Engineer: The target is an NB-ARC domain-containing protein from Poaceae.

Target sequence: MERFTKEQEYALHFLVSLQQILFLNLSKLQSLPEGLQKHTNLKQLVVVSCPVVRSLPEDGLPKSLQELNVCHCGNAELKQQCEGLVGTIPKIILEL

Starting minibinder: MLSDEEIEKIAVKYYKKFEKEGRKEKYLFPGLSKRIRKALRKNGLTPSKSGFEDLNEFIEALKQ

This is the structural model for those sequences.
């Protein structure tokens, strides 16, 4: 799976109570789903071993987010974007 | 970089953490592989309804 479909992104919209997401070992995933910024209850976003994800969602991350954990992804642009959020998100974990 | 065994351990760790800290309907693990699902079952973990392993199943449920 290289990206989430519009139906999948639309389905995520209905998960209004979502607090935690884990993207784990998605070797072909190039982008995170858009629309996460609208998930006002989301507390933790965890992305581990997704080596071809290049960026955080373009529309941004929700203000409710308390932890951003991006580990073993390897993409320099993604790492730089996460580093730019230091001070905005209370807890950021970045490991190569 | 990470071995298959390390990936499986991470999956087990986060499923246990999220079930302990969150309500089942409040977490999502999109796109889990067949291998990771098998590892979770070997550890007695069953994904909750809110932890949809396949968003297509969730899409079908919304149409009802």
């Amino acid at each position: 799976m290289e990206r989430f479909t519009k139906e999948q992104e639309y389905a995520l919209h209905f998960l209004v109570s979502l607090q935690q997401i884990l993207f784990l070992n998605l070797s072909k995933l190039q982008s995170l789903p858009e629309g996460l910024q609208k998930h006002t209850n989301l507390k933790q976003l965890v992305v581990v071993s997704c080596p071809v994800v290049r960026s955080l969602p373009e529309d941004g991350l929700p203000k409710s987010l308390q932890e951003l954990n991006v580990c073993h992804c390897g993409n320099a642009e993604l790492k730089q974007q996460c580093e730019g959020l230091v001070g905005t998100i209370p807890k950021i974990i970045l490991e190569l | 970089m990470l071995s298959d065994e390390e990936i499986e351990k991470i999956a087990v760790k986060y499923y246990k953490k999220f079930e302990k800290e969150g309500r089942k309907e409040k977490y999502l693990f999109p796109g889990l592989s067949k291998r990771i699902r098998k590892a979770l079952r070997k550890n007695g973990l069953t994904p909750s309804k809110s932890g949809f392993e396949d968003l297509n199943e969730f899409i079908e449920a919304l149409k009802q």

Analyst: Every structure and outcome here is predicted; nothing is measured.

Engineer: The first candidate has isoleucine in place of Leu2, which rests on the target's His72, and phenylalanine in place of Lys17, which grazes its Gln44 and Glu67. Is binding diminished?

Analyst: Yes, predicted binding is diminished. No reliable pose emerges, so contacts cannot explain it or single out either swap. The starting design remains the template, the best so far, on which each candidate builds.

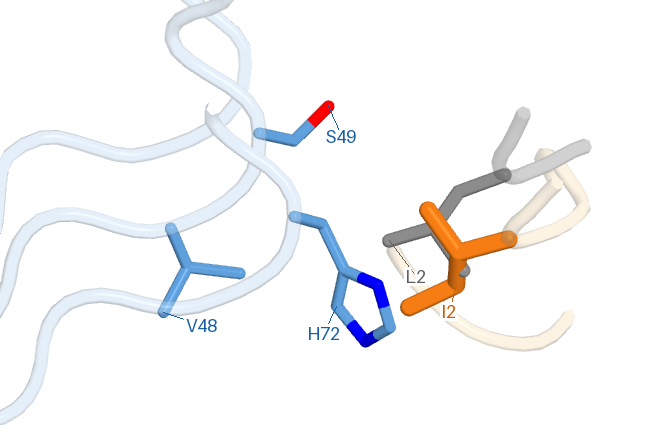
Isoleucine in place of Leu2 near target Val48, Ser49 and His72, with the old side chain gray, the new orange and target residues blue. Dashes in these pictures mark polar contacts in a single prediction; the text follows the consensus of the predictions, so the two can differ.

Engineer: With phenylalanine in place of Leu62, which has no lasting target contact, how does binding compare?

Analyst: It is predicted to be comparable. The ring reaches target Phe14, and binder Lys63 gains a salt bridge to target Glu7, without evident benefit. The template stays.

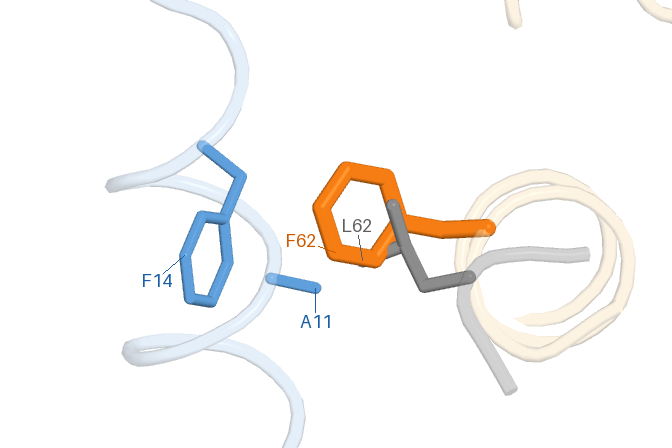
Phenylalanine in place of Leu62, near target Ala11 and Phe14.

Engineer: What is expected of glutamate in place of Lys17, the residue skimming target Gln44 and Glu67?

Analyst: Likely improved binding, and this becomes the template. Glu17 only brushes target Gln44, while binder Leu28 gains contact with target Leu18. The local contacts don't explain why reversing the charge helps.

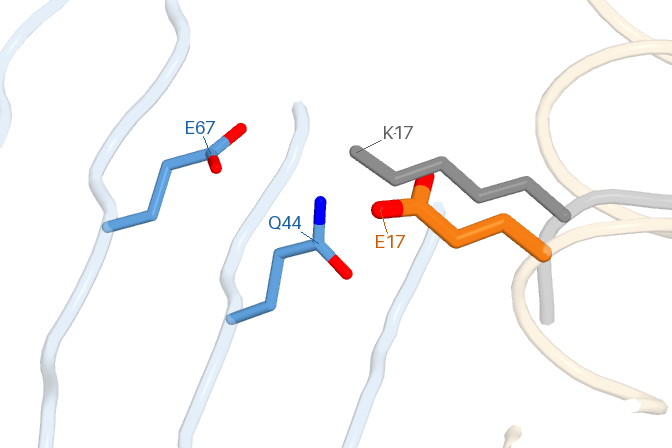
Glutamate in place of Lys17, near target Gln44 and Glu67.

Engineer: Next come asparagine in place of Lys26, whose backbone hydrogen-bonds to target Gln19 and Gln20, and phenylalanine in place of Tyr27, which leans on that Gln20. Does binding suffer?

Analyst: No, modelled binding is about the same, and the template stays. Asn26 adds a hydrogen bond to target Ser17. The backbone bonds and ring packing persist, which may be why little changes.

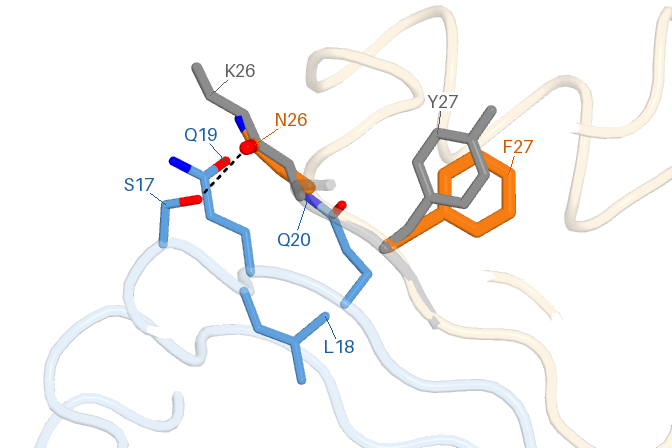
Asparagine in place of Lys26 and phenylalanine in place of Tyr27, along target Ser17 to Gln20.

Engineer: Binder Leu28 touches target Leu18 and Ile21 and shares backbone bonds with Gln20 and Leu22; binder Phe58 covers target Ala11, Phe14 and Leu15. How does a candidate compare with proline in place of Leu28 and isoleucine in place of Phe58?

Analyst: It is predicted to bind worse. Pro28 keeps no stable contact, and Ile58 misses target Phe14. Proline lacks the amide hydrogen used in strand pairing, a plausible cause, though the swaps aren't separated.

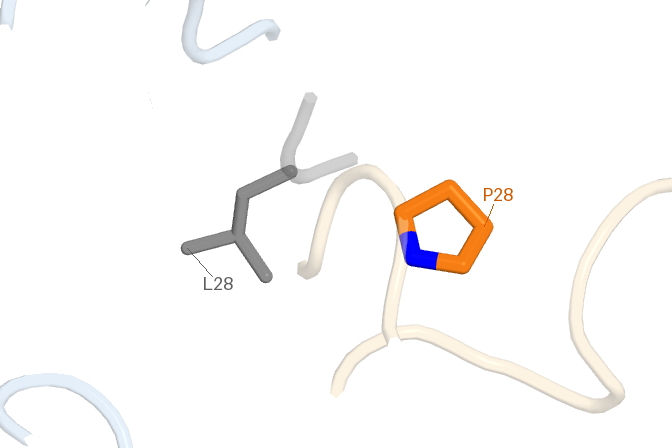
Proline in place of Leu28, with the old binder laid onto the new pose.

Engineer: What about isoleucine in place of that same Leu28, with tyrosine in place of Phe29, which lies against target Leu22?

Analyst: Binding is expected to be impaired. The backbone bonds survive and Tyr29 still meets target Leu22, but Ile28 loses target Ile21, and binder Lys26 stops packing against target Gln19. Altered branching or the added hydroxyl may fit poorly.

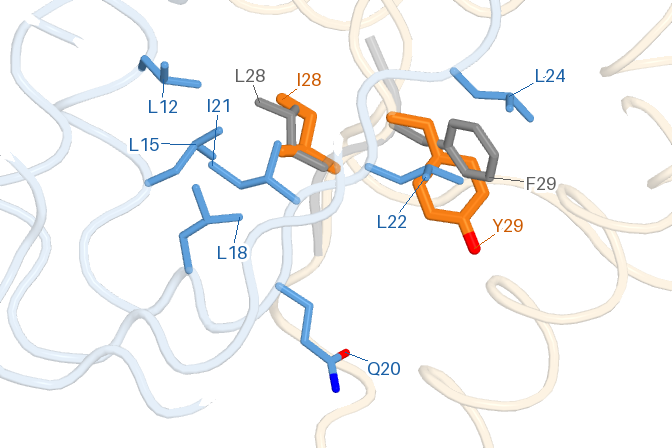
Isoleucine in place of Leu28 and tyrosine in place of Phe29, near target Leu18, Ile21 and Leu22.

Engineer: Is binding diminished by tryptophan in place of Phe18, which contacts target Gln20, Leu22 and Gln44?

Analyst: Yes, in the prediction. Trp18 holds none of those contacts steadily, suggesting that the larger ring doesn't fit.

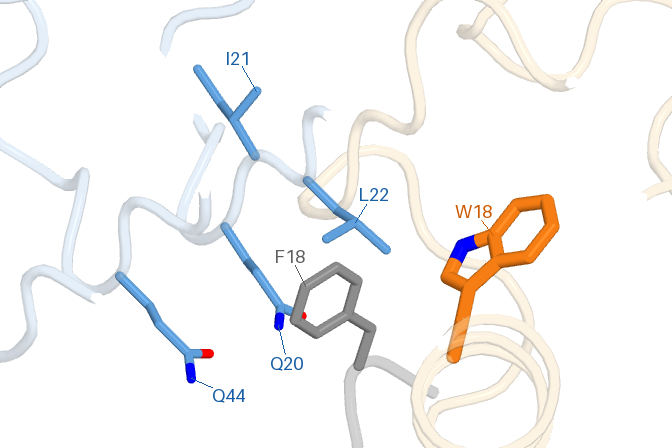
Tryptophan in place of Phe18, near target Gln20, Leu22 and Gln44.

Engineer: Binder Tyr14 sits on target Leu22 and Val46 and hydrogen-bonds to Asn69. How does binding compare with asparagine in place of Tyr14, plus lysine in place of Tyr27, the ring on target Gln20?

Analyst: It is predicted to be far worse, with no dependable pose. Removing two rings probably costs packing, but their shares are unknown.

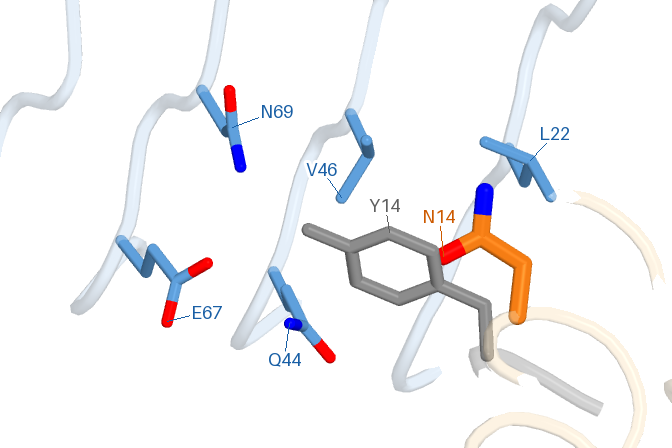
Asparagine in place of Tyr14, laid onto the earlier pose near target Leu22, Val46 and Asn69.

Engineer: Give me the expectation for glutamine in place of the strand-pairing Leu28 and aspartate in place of Asn56, which hydrogen-bonds to target Gln8.

Analyst: Predicted binding is greatly impaired, and the binder cannot be placed reliably. A polar side chain may be ill-suited to the target's greasy Leu18 and Ile21, though Asp56 could contribute.

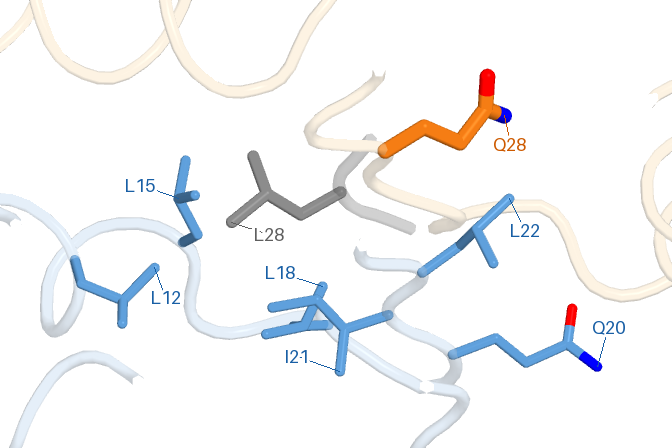
Glutamine in place of Leu28, near target Leu15, Leu18 and Ile21.

Engineer: Now phenylalanine in place of Pro30, which touches target Phe4 and Phe23, and isoleucine in place of Leu55, which touches target Phe4 and Gln8. Is binding diminished?

Analyst: No, predicted binding is enhanced, and both swaps enter the template. Phe30 adds packing with target Ile21 and backbone bonds to Leu22 and Leu24, while Ile55 adds target Met1. Binder Glu17 now hydrogen-bonds to target Gln44, though close to the like-charged Glu67, and binder Phe58 trades target Ala11 and Phe14 for Leu12. Longer strand pairing may explain the gain, but neither swap is isolated.

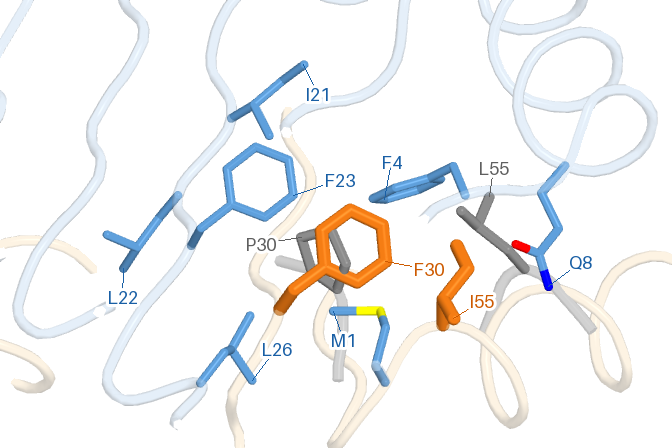
Phenylalanine in place of Pro30 and isoleucine in place of Leu55, near target Met1, Phe4, Ile21 and Phe23.

Engineer: How does binding compare with histidine in place of Phe18, now on target Gln20 and Leu22, and serine in place of Asn56, now just grazing target Gln8?

Analyst: It is computed to be worse. His18 merely brushes target Gln20, as Ser56 does target Glu2, and binder Tyr14 loses target Leu22. Together with the tryptophan result, this suggests position 18 suits phenylalanine's size and hydrophobicity.

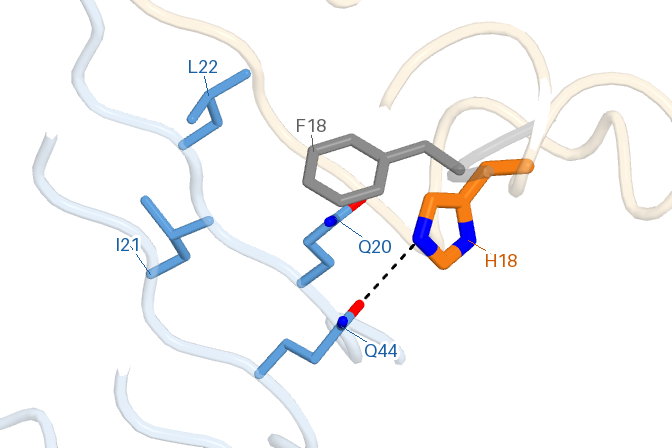
Histidine in place of Phe18, near target Gln20, Leu22 and Gln44.

Engineer: What is expected of leucine in place of Phe58, which contacts target Leu12 and Leu15, with phenylalanine in place of Leu62, which skims target Ala11?

Analyst: A large predicted improvement, and both are kept. Leu58 meets target Ala11 and Leu15, and Phe62 spreads over target Tyr10, Ala11 and Phe14. Binder Phe52 gains target Met1 and Phe4, and binder Asn56 regains its hydrogen bond. Since Phe62 alone made little difference earlier, a smaller residue at 58 may let it settle against the target helix, although the template has also changed.

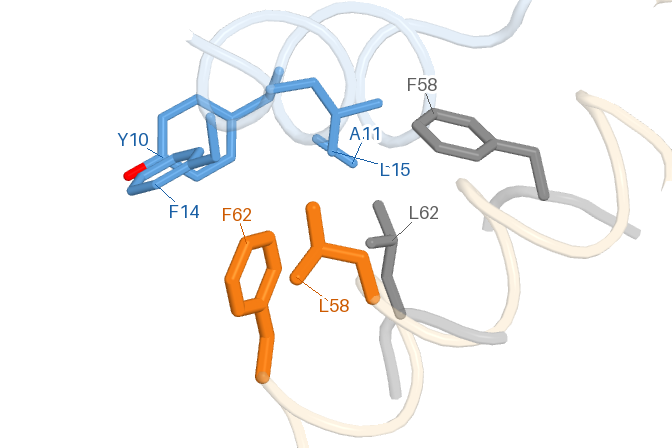
Leucine in place of Phe58 and phenylalanine in place of Leu62, near target Tyr10, Ala11, Phe14 and Leu15, with the old binder laid onto the new pose.

Engineer: Does glutamate in place of Leu2, the residue on target His72, diminish binding?

Analyst: Yes, sharply, as modelled. Glu2 keeps that contact and even adds a hydrogen bond, while binder Glu17 loses its bond to target Gln44. The cost of stripping water from a charge may outweigh the new bond.

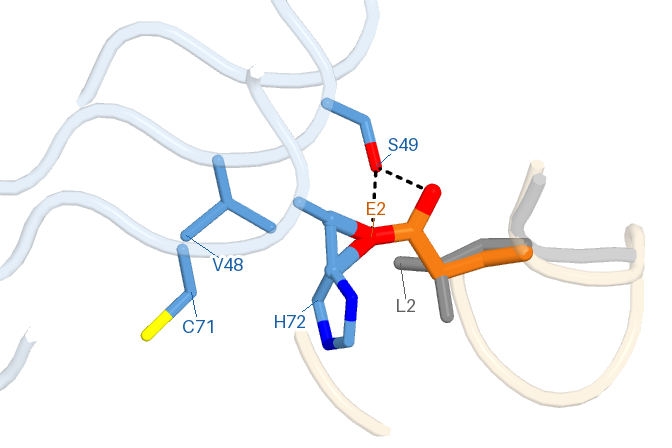
Glutamate in place of Leu2, near target Val48, Ser49 and His72.

Engineer: Take phenylalanine in place of Glu25, which grazes target Ser17 and Leu18, and tyrosine in place of Phe30, which sits among target Phe4, Ile21 and Phe23. How does that compare?

Analyst: It is predicted to bind far worse. Phe25 hardly engages; Tyr30 keeps its backbone bonds but loses target Ile21, and binder Phe62 loses target Ala11. A hydroxyl may be unwelcome in that hydrophobic patch, though either swap could be responsible.

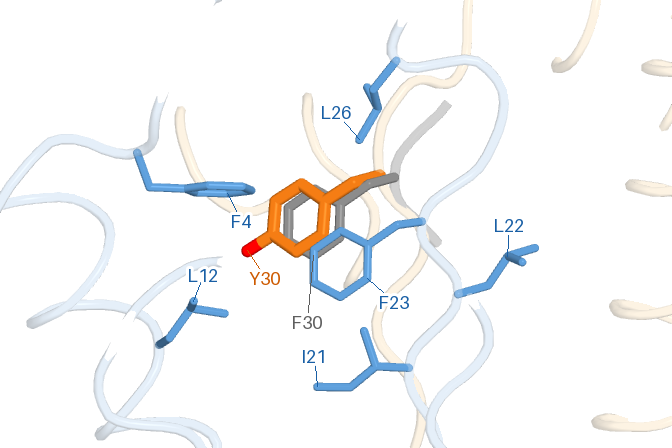
Tyrosine in place of Phe30, near target Phe4, Ile21 and Phe23.

Engineer: What is the outlook for tyrosine in place of Lys26, paired with target Gln19 and Gln20, and leucine in place of Ile55, on target Phe4 and Gln8?

Analyst: Binding is expected to improve, and both carry forward. Tyr26 keeps the backbone bonds and adds packing with target Ser17, while the restored Leu55 adds target Ala11 and Leu12. Either gain in coverage could help.

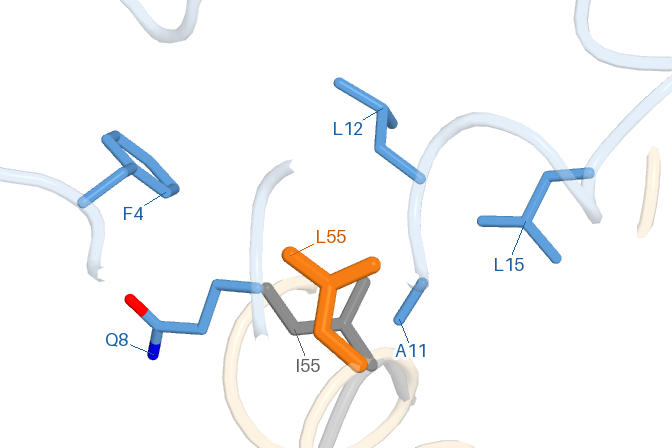
Leucine in place of Ile55, near target Phe4, Gln8, Ala11 and Leu12.

Engineer: Is binding diminished with glutamine in place of Glu25, still grazing target Ser17 and Leu18, and tryptophan in place of Leu28, now against target Leu15 and Leu18?

Analyst: Yes, predicted binding falls steeply. The contacts are essentially unchanged and don't explain it; crowding by tryptophan is one possibility.

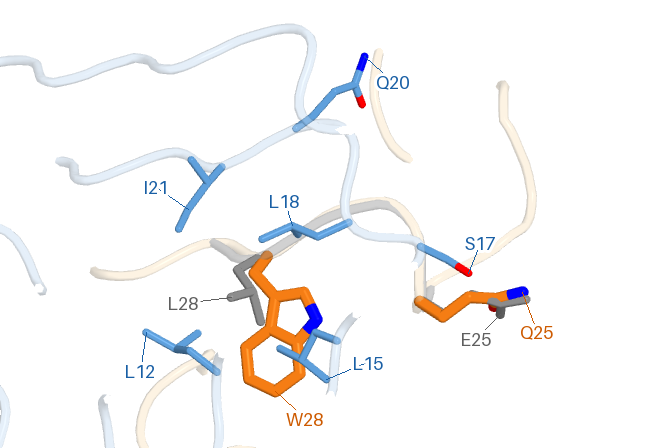
Tryptophan in place of Leu28 and glutamine in place of Glu25, near target Leu15, Ser17 and Leu18.

Engineer: How does binding compare with aspartate in place of Glu21, which brushes target Gln20, and glutamate in place of Phe29, which covers target Leu22 and Leu24?

Analyst: It is predicted to be far worse. Asp21 has no lasting contact, and Glu29 loses target Leu24. A charge is probably a poor substitute for a ring over two leucines, though the swaps aren't separated.

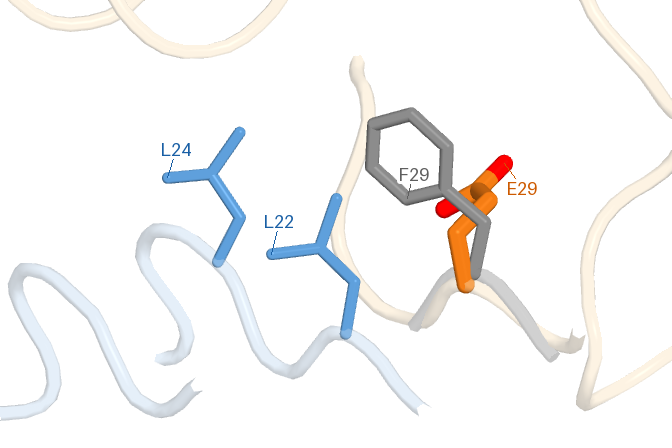
Glutamate in place of Phe29, near target Leu22 and Leu24.

Engineer: Which design comes out best?

Analyst: The template carrying Glu17, Tyr26, Phe30, Leu58 and Phe62. It is predicted to bind far better than the start, with a confidently modelled interface.

Its sequence: MLSDEEIEKIAVKYYKEFEKEGRKEYYLFFGLSKRIRKALRKNGLTPSKSGFEDLNELIEAFKQ

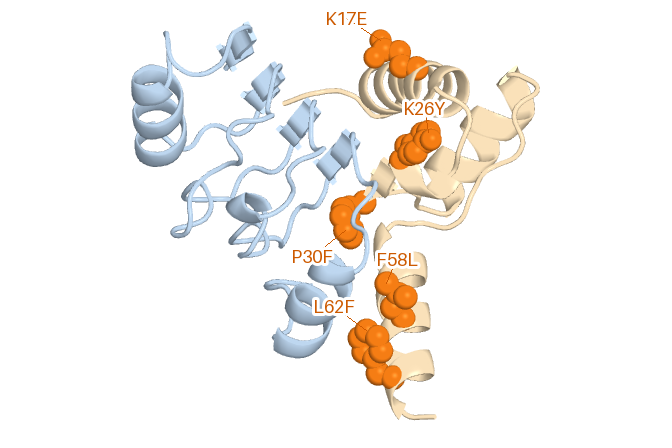
The final complex, with the target pale blue, the binder pale orange and side chains that differ from the start as orange spheres.

Engineer: What does this target want from a binder?

Analyst: The predictions favor backbone pairing of binder positions 26, 28 and 30 with target Gln19, Gln20, Leu22 and Leu24. That stretch does best with leucine at 28 and phenylalanines at 29 and 30; position 26 is more tolerant, and 27 accepts tyrosine or phenylalanine.

On one side, they favor hydrophobic cover for the target's Phe4 and the helix after it, from binder Phe52, Leu55, Leu58, Ile59 and Phe62. On the other, binder Tyr14 and Phe18 cover target Leu22, with the tyrosine hydrogen-bonding to target Asn69, while binder Leu2, Ile7 and Ile10 meet target His72, Leu24 and Val48 respectively.

They disfavor proline in the pairing strand, glutamate at 2 or 29, tryptophan or polar residues at 18 or 28, and hydroxyls at 29 or 30, though most of that evidence comes from paired swaps.